User: The target is a BetR domain-containing protein from Actinomycetes, possibly just one domain of it: MSLDDRVRSAVAALLHATGETQTELAAALGVSQAQVSRRQSGTAVWSLADCDAVAAHYGIDVLDLVAGPTRASEALPPGRRRTTSRSAVVQEGGAR

The starting binder is a nanobody, numbered sequentially along its chain: EVQLVESGGGLVQAGGSLRLSCVASGIGSLSDVLAWYRQPPGNERDWVATIRSDGTYYADSVKGRFTVSRDNAKNTLYLQMNSLEPEDTATYYCWDILQRIWGQGTLVTVSS

Folding the sequences together gives this model.
């Protein structure tokens, strides 16, 4: 798995774990959604500076981001994880 | 070097309002892309709002209650926080995205 693939997959895992969309990540990073989309589709790369910005946004060490999706997801602070998707009220559904 | 200095934090009762400011000190100015983040006590830093030339963006938890703005003449970024809730208690940081500079933070405490 190339470094580009690891970073791309790590960003995908972080979007899933947080429940953020590409549009929301782009907004937080101050780039266009199209730029995020191209990086996620593999037609562009996440530069080293981009990796710093992504890591800062998610509150993880950039080394955990570049290690790939498993390490990045494990490093994600619990408070950043989506806790309330379908089971937001928890009094009805229970933990997922 | 540019340093970012937040102010306007303090203690406020639930339902109240506060306006935070972030000013660039030293030689230089705020860039065109700026954000507010917050870190609740014992929790992780979380995104609040971003302002760019094409508009403003907000986390779902603050939409309709918070407004980010800037005054270019004063080189200042603002966060107007209305209808405050205890869950908004946090240290608030400004973040200059293009310059990659964080402010020192200002504490907001919302009591019930």
């Amino acid at each position: 798995m190339s470094l580009d693939d690891r970073v791309r997959s790590a960003v995908a895992a972080l979007l899933h774990a947080t429940g953020e969309t590409q549009t929301e990540l782009a907004a937080a990073l101050g780039v266009s959604q199209a730029q995020v989309s191209r990086r996620q589709s593999g037609t562009a790369v996440w530069s080293l500076a981009d990796c710093d910005a992504v890591a800062a946004h998610y509150g993880i060490d950039v080394l955990d981001l570049v290690a790939g999706p498993t390490r990045a997801s494990e490093a994600l602070p619990p408070g950043r994880r989506r806790t309330t998707s379908r089971s937001a009220v928890v009094q009805e559904g229970g933990a997922r | 070097e540019v340093q970012l200095v937040e102010s306007g934090g303090g203690l406020v009762q639930a339902g109240g309002s506060l306006r935070l400011s972030c000013v660039a000190s030293g030689i230089g100015s705020l860039s065109d892309v700026l954000a507010w983040y917050r870190q609740p006590p014992g929790n992780e830093r979380d995104w609040v709002a971003t302002i760019r030339s094409d508009g403003t963006y907000y986390a779902d938890s603050v939409k309709g209650r918070f407004t980010v703005s800037r005054d270019n003449a004063k080189n200042t970024l603002y966060l107007q926080m209305n209808s405050l809730e205890p869950e908004d208690t946090a240290t608030y940081y400004c973040w200059d995205i293009l310059q990659r500079i964080w402010g020192q933070g200002t504490l907001v405490t919302v009591s019930s």

How does it sit?

Expert: The structures and binding changes here are computational predictions, not observations. The binder's framework does much of the touching. Its Tyr37 hydrogen-bonds to target His57, Trp47 rests on target Ala27, Ala28 and His57, Glu44 meets target Pro77, and Asp46 forms a salt bridge with target Arg80. Binder Asp60 lies near the like-charged target Glu24. The CDR loops gather around target residues 27 to 31, where a helix ends, and binder Thr50 hydrogen-bonds to the backbone of target Ala27.

User: The first step is V33L/Y57F. In the binder, Val33 of CDR1 touches target Gly30, and Tyr57 of CDR2 lies on target Ala27. What happens?

Expert: The pair is predicted to boost binding and becomes the running best. Phe57 stays on Ala27, Leu33 only grazes target Leu29 and Gly30, and binder Ile97 loses its packing against Leu29. These contacts don't explain the gain.

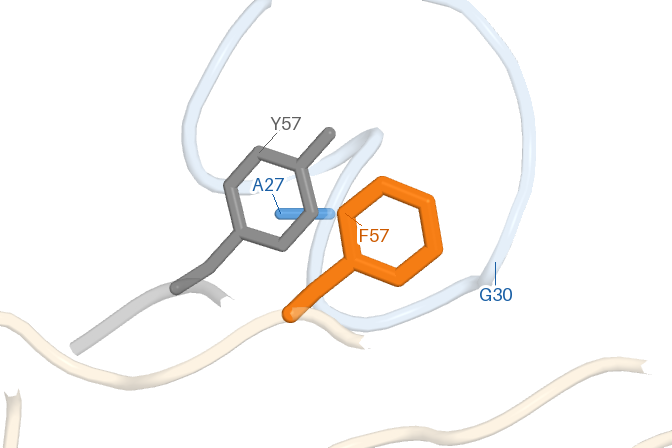
Y57F beside target Ala27 and Gly30, with the old side chain gray, the new one orange and target residues blue. Throughout, dashed lines are the polar contacts of just the one model drawn; the discussion ignores those that don't recur across predictions.

User: What about R52K/R100T? Arg52 in CDR2 now only brushes target Gly30, while Arg100 in CDR3 touches target Ala49 and salt-bridges to target Asp52.

Expert: Predicted affinity holds about level, so the running best stays. Lys52 packs against Gly30 and hydrogen-bonds to its backbone, but Thr100 finds no stable partner. Binder Trp95 gains contact with target Ala53, while Trp47 loses its contact with His57. Gains and losses may cancel.

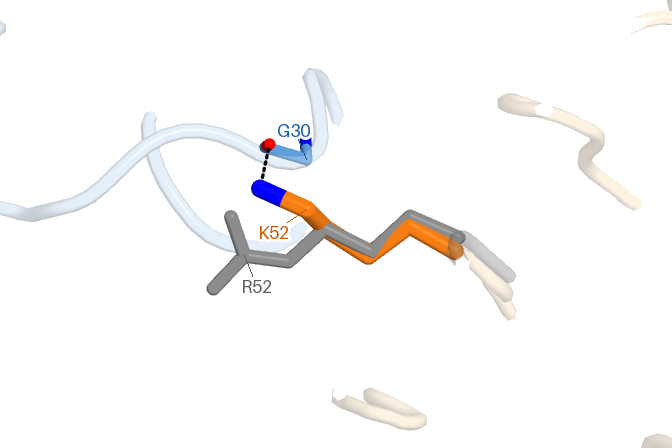
R52K next to target Gly30.

User: And R52I/F57M/I97W/R100H? This replaces both arginines, the ring on Ala27, and CDR3's Ile97, which lightly touches target Ala28, Leu29 and Ala53.

Expert: Predicted affinity falls sharply, and the binder has no reliable placement. Losing the salt bridge while adding a bulky tryptophan could be responsible, but the edits can't be separated.

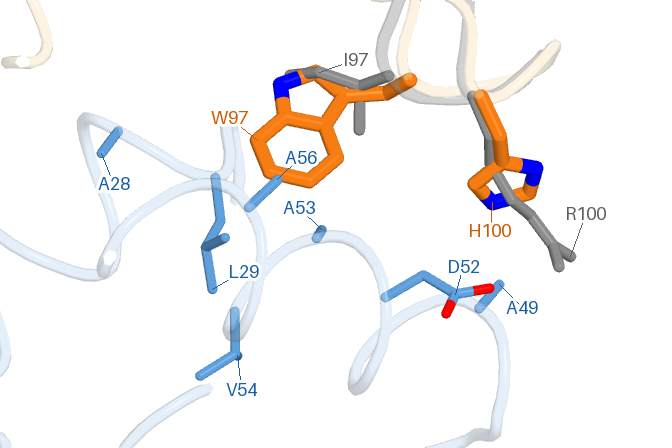
I97W and R100H overlaid on the earlier pose, near target Leu29, Ala49, Asp52 and Ala53.

User: L33F/F57Y changes the leucine skimming target Leu29 and Gly30, and the phenylalanine on Ala27. How does it fare?

Expert: It is predicted to diminish binding greatly, leaving the pose uncertain. The starting design accommodates Tyr57, so suspicion leans toward Phe33, whose ring may crowd the end of the target helix.

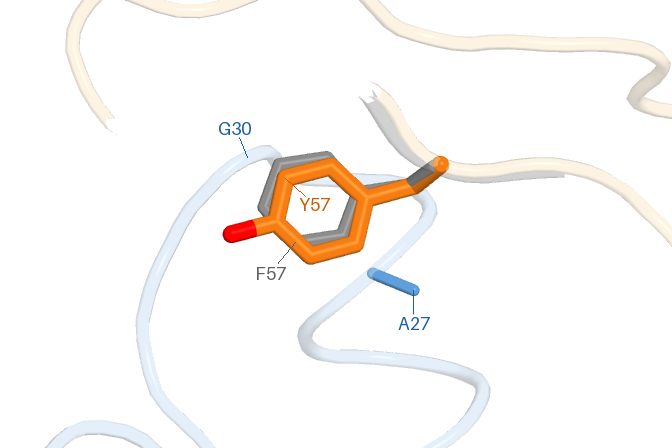
F57Y overlaid on the earlier pose, beside target Ala27 and Gly30.

User: Then T50Q/F57L. In the running best, Thr50 of CDR2 hydrogen-bonds to the backbone of target Ala28, and Phe57 covers Ala27.

Expert: Predicted affinity falls steeply, with no trustworthy pose. Glutamine can donate a hydrogen bond, but may be too long for threonine's place, and leucine lacks the flat face that lies on Ala27.

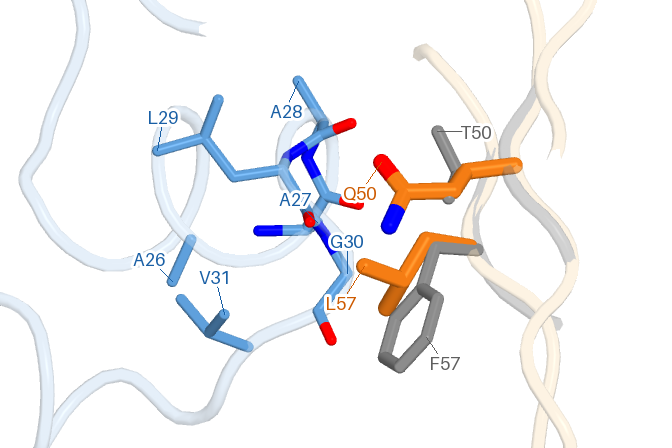
T50Q and F57L overlaid on the earlier pose, along target Ala26 to Val31.

User: T50V/F57I/W95I/I97F alters those same two positions, plus CDR3's Trp95, which rests on target Ala56, and the loosely touching Ile97. The result?

Expert: The set is predicted to diminish binding severely, and no clear pose emerges. Valine resembles threonine in shape but lacks the hydroxyl for the backbone bond. Two contacting rings also go, so no single edit can be blamed.

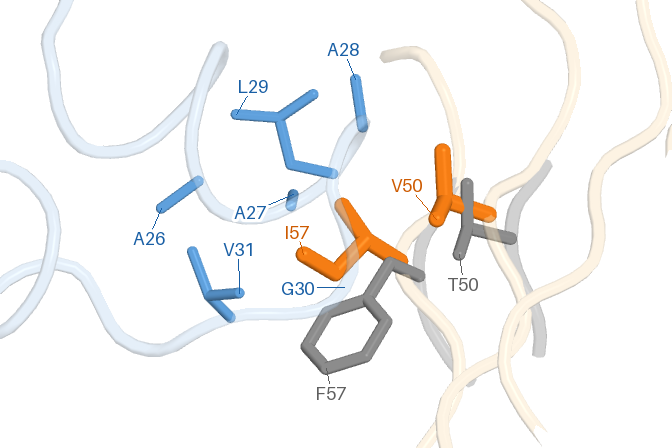
T50V and F57I overlaid on the earlier pose, along target Ala26 to Val31.

User: How about T50L/I97N, at the threonine bonded to Ala28 and the isoleucine near Leu29 and Ala53?

Expert: Again predicted affinity falls a long way, without a dependable pose. Leucine's side chain cannot hydrogen-bond, and asparagine's polar amide probably suits the nonpolar target patch poorly.

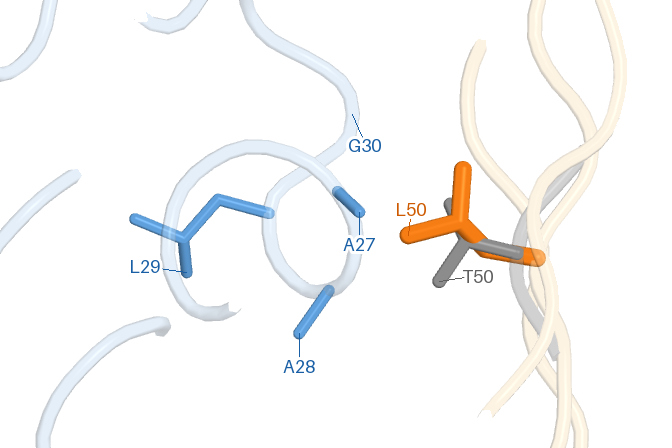
T50L overlaid on the earlier pose, by target Ala27 to Gly30.

User: T50F/R100L replaces the residues bonding to target Ala28 and Asp52. What follows?

Expert: A large fall in predicted affinity, and an unresolved pose. Both polar links give way to hydrocarbon. Step 2 loses the salt bridge at little net cost, which hints that Phe50 is the greater problem.

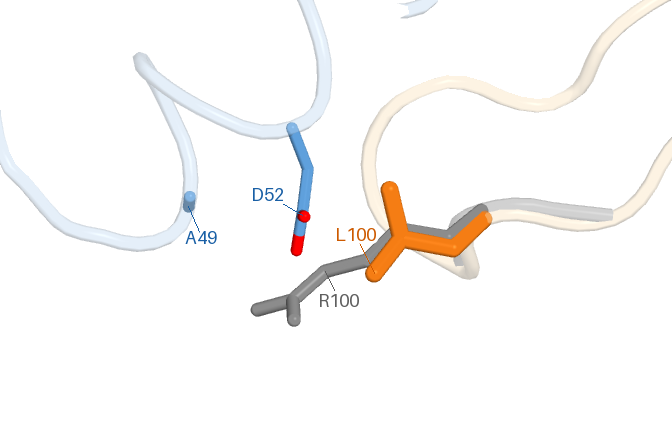
R100L overlaid on the earlier pose, near target Ala49 and Asp52.

User: And T50M/I97V, again changing the bond to Ala28 and the light contact with Ala28, Leu29 and Ala53?

Expert: This too is predicted to diminish binding heavily, with no convincing placement. Every Thr50 replacement so far fares badly, suggesting that a small hydroxyl-bearing residue fits against this backbone, though each comes with other edits.

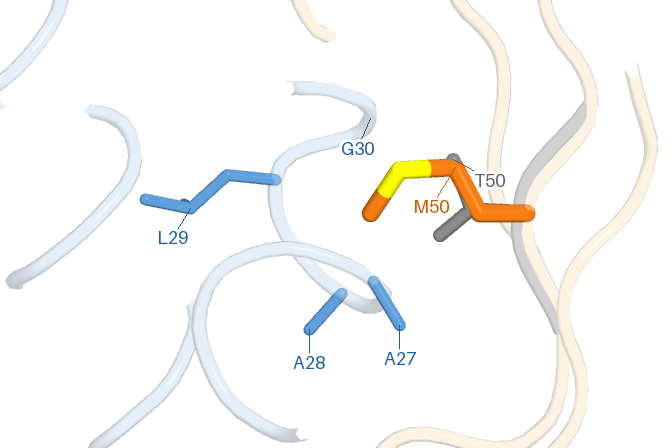
T50M overlaid on the earlier pose, by target Ala27 to Gly30.

User: F57M/R100H swaps the ring on Ala27 and the arginine paired with target Asp52. How does that go?

Expert: Predicted affinity falls markedly, and the binder shifts position. Met57 still touches Ala27, but His100 hardly reaches Ala49 or Asp52. Histidine is shorter and mostly uncharged, which probably costs the salt bridge, and flexible methionine may brace the binder less well than a ring.

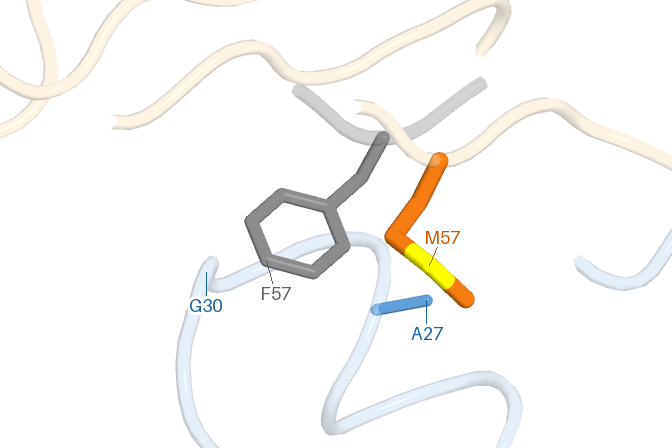
F57M beside target Ala27 and Gly30.

User: What of W95D/I97T? Trp95 lies on target Ala56, and Ile97 is close to Leu29 and Ala53.

Expert: The pair is predicted to diminish binding drastically, and the pose is indeterminate. A charge and a hydroxyl replace hydrophobic side chains facing alanines and a leucine, which likely offer nothing to repay the loss of surrounding water.

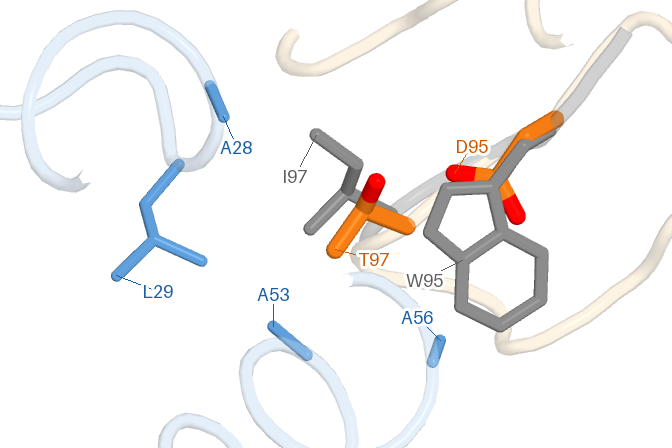
I97T and W95D overlaid on the earlier pose, near target Ala28, Leu29, Ala53 and Ala56.

User: Next is F57Y/R100G, at the ring on Ala27 and the arginine reaching Ala49 and Asp52.

Expert: Predicted affinity falls far, with no settled pose. Glycine removes the whole side chain and may loosen CDR3. The edit at 57 also undoes part of step 1, so either could contribute.

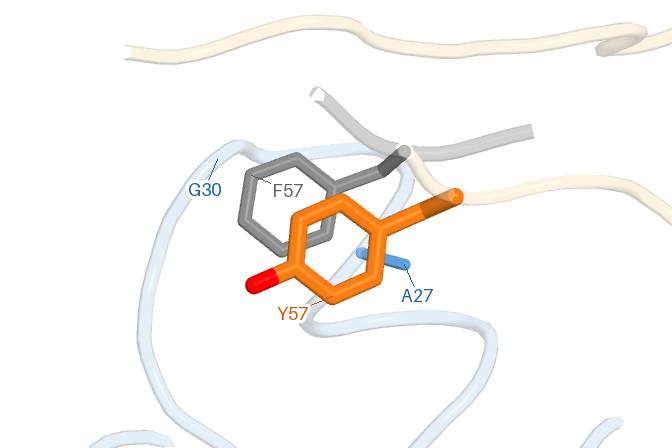
F57Y with target Ala27 and Gly30.

User: R52K/I97V changes two light contacts, Arg52 with target Gly30 and Ile97 with Ala28, Leu29 and Ala53. What is the prediction?

Expert: It is predicted to diminish binding, though less severely, and the pose moves. Lys52 again packs on Gly30 and bonds to its backbone, but Val97 only grazes Ala53. The shorter side chain probably leaves the nonpolar patch underfilled.

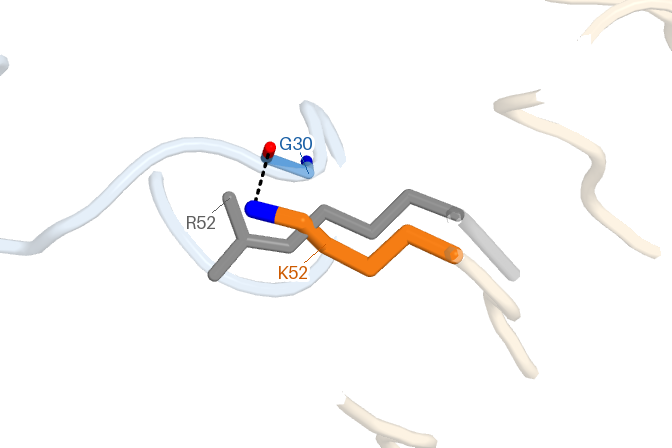
R52K beside target Gly30.

User: Now T50Q/R52Y/F57V/I97L, covering the CDR2 contacts with target Ala28, Gly30 and Ala27, along with Ile97's loose fit by Leu29.

Expert: Predicted affinity falls substantially, and the binder cannot be placed with confidence. So much of CDR2's contact surface changes that little can be learned about Leu97.

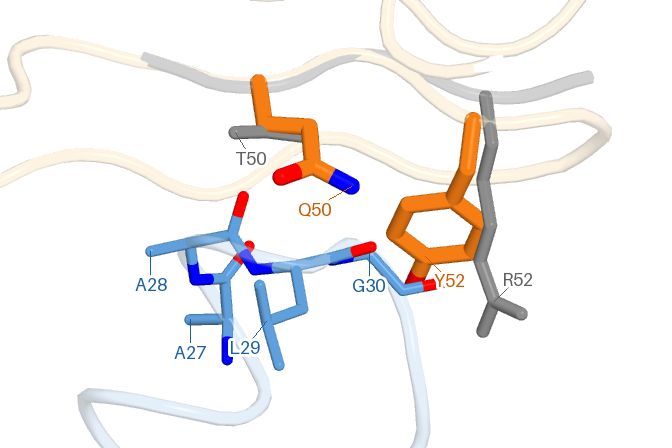
T50Q and R52Y overlaid on the earlier pose, by target Ala27 to Gly30.

User: And R52K/F57L, at the arginine skimming Gly30 and the phenylalanine on Ala27?

Expert: These edits are predicted to diminish binding strongly, leaving no firm pose. Lys52 is compatible with a defined pose in steps 2 and 13, so losing the ring at 57 is the likelier cause.

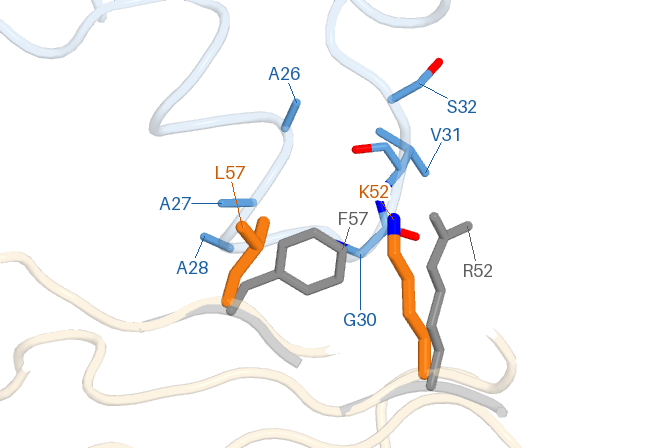
F57L and R52K overlaid on the earlier pose, near target Ala27, Gly30 and Val31.

User: What about R52K/I97F? Arg52 still brushes Gly30, and Ile97 brushes Ala28, Leu29 and Ala53.

Expert: Predicted affinity rises greatly, making this the running best. Phe97 packs against both Leu29 and Ala53, Lys52 bonds to the Gly30 backbone, and Phe57 gains contact with Gly30. Step 13 differs only in having valine at 97, so phenylalanine makes the difference in this setting, probably by filling the space between two target helices. Its presence in step 6 suggests that it cannot offset the other changes there.

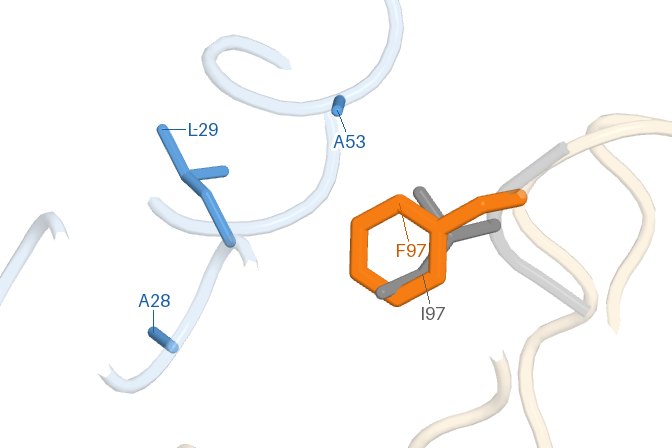
I97F among target Ala28, Leu29 and Ala53.

User: Then S31G/L34Q/F57Y/L98Y. Binder Ser31 and Leu34 in CDR1 and Leu98 in CDR3 have no lasting target contact, while Phe57 touches Ala27 and Gly30.

Expert: The combination is predicted to boost binding and becomes the running best. Gly31, Gln34 and Tyr98 make no lasting contact either, and Tyr57 keeps only Ala27. The contacts don't account for the gain, which might come from altered loop shape. Tyrosine at 57 is evidently acceptable here, despite steps 4 and 12.

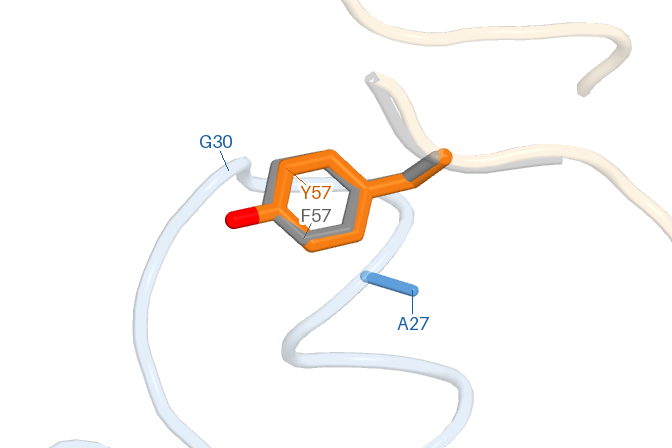
F57Y near target Ala27 and Gly30.

User: Which design is best overall?

Expert: The one from step 17, with a confidently modelled interface and predicted affinity far above the start. It carries S31G/V33L/L34Q/R52K/I97F/L98Y, with position 57 back to tyrosine: EVQLVESGGGLVQAGGSLRLSCVASGIGSLGDLQAWYRQPPGNERDWVATIKSDGTYYADSVKGRFTVSRDNAKNTLYLQMNSLEPEDTATYYCWDFYQRIWGQGTLVTVSS

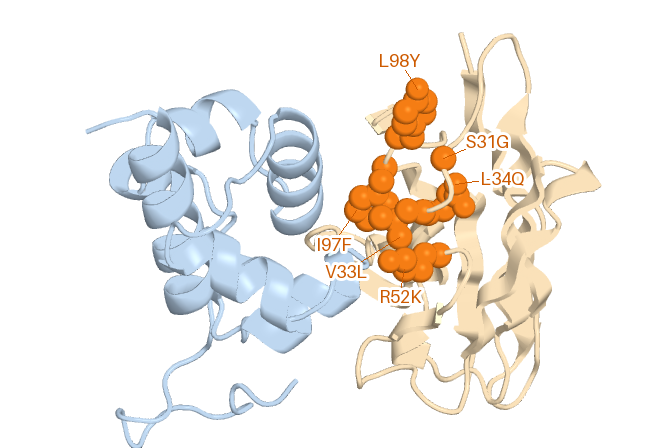
The whole final complex, target pale blue and binder pale orange, with side chains that differ from the start as orange spheres.

User: So what does this target want from a binder?

Expert: The predictions favor aromatic side chains over its alanine-rich surface: Phe97 on target Leu29 and Ala53, Trp95 and Trp102 on Ala56, Trp47 on Ala27, Ala28 and His57, and tyrosine or phenylalanine at binder position 57 on Ala27. Binder Leu33 covers target Gly30, and Glu44 lies against target Pro77, Gly79 and Arg80.

They also favor well-placed polar links: a small hydroxyl at binder Thr50 for the Ala28 backbone, Lys52 for the Gly30 backbone, Tyr37 for target His57, and Arg100 for target Asp52, although that salt bridge can be lost at little net cost in one setting.

They disfavor replacing Thr50, nonaromatic residues at 57, small or polar residues at 95 and 97, and probably a ring at 33. Most of these warnings rest on combined edits, so they are less certain than the case for Phe97.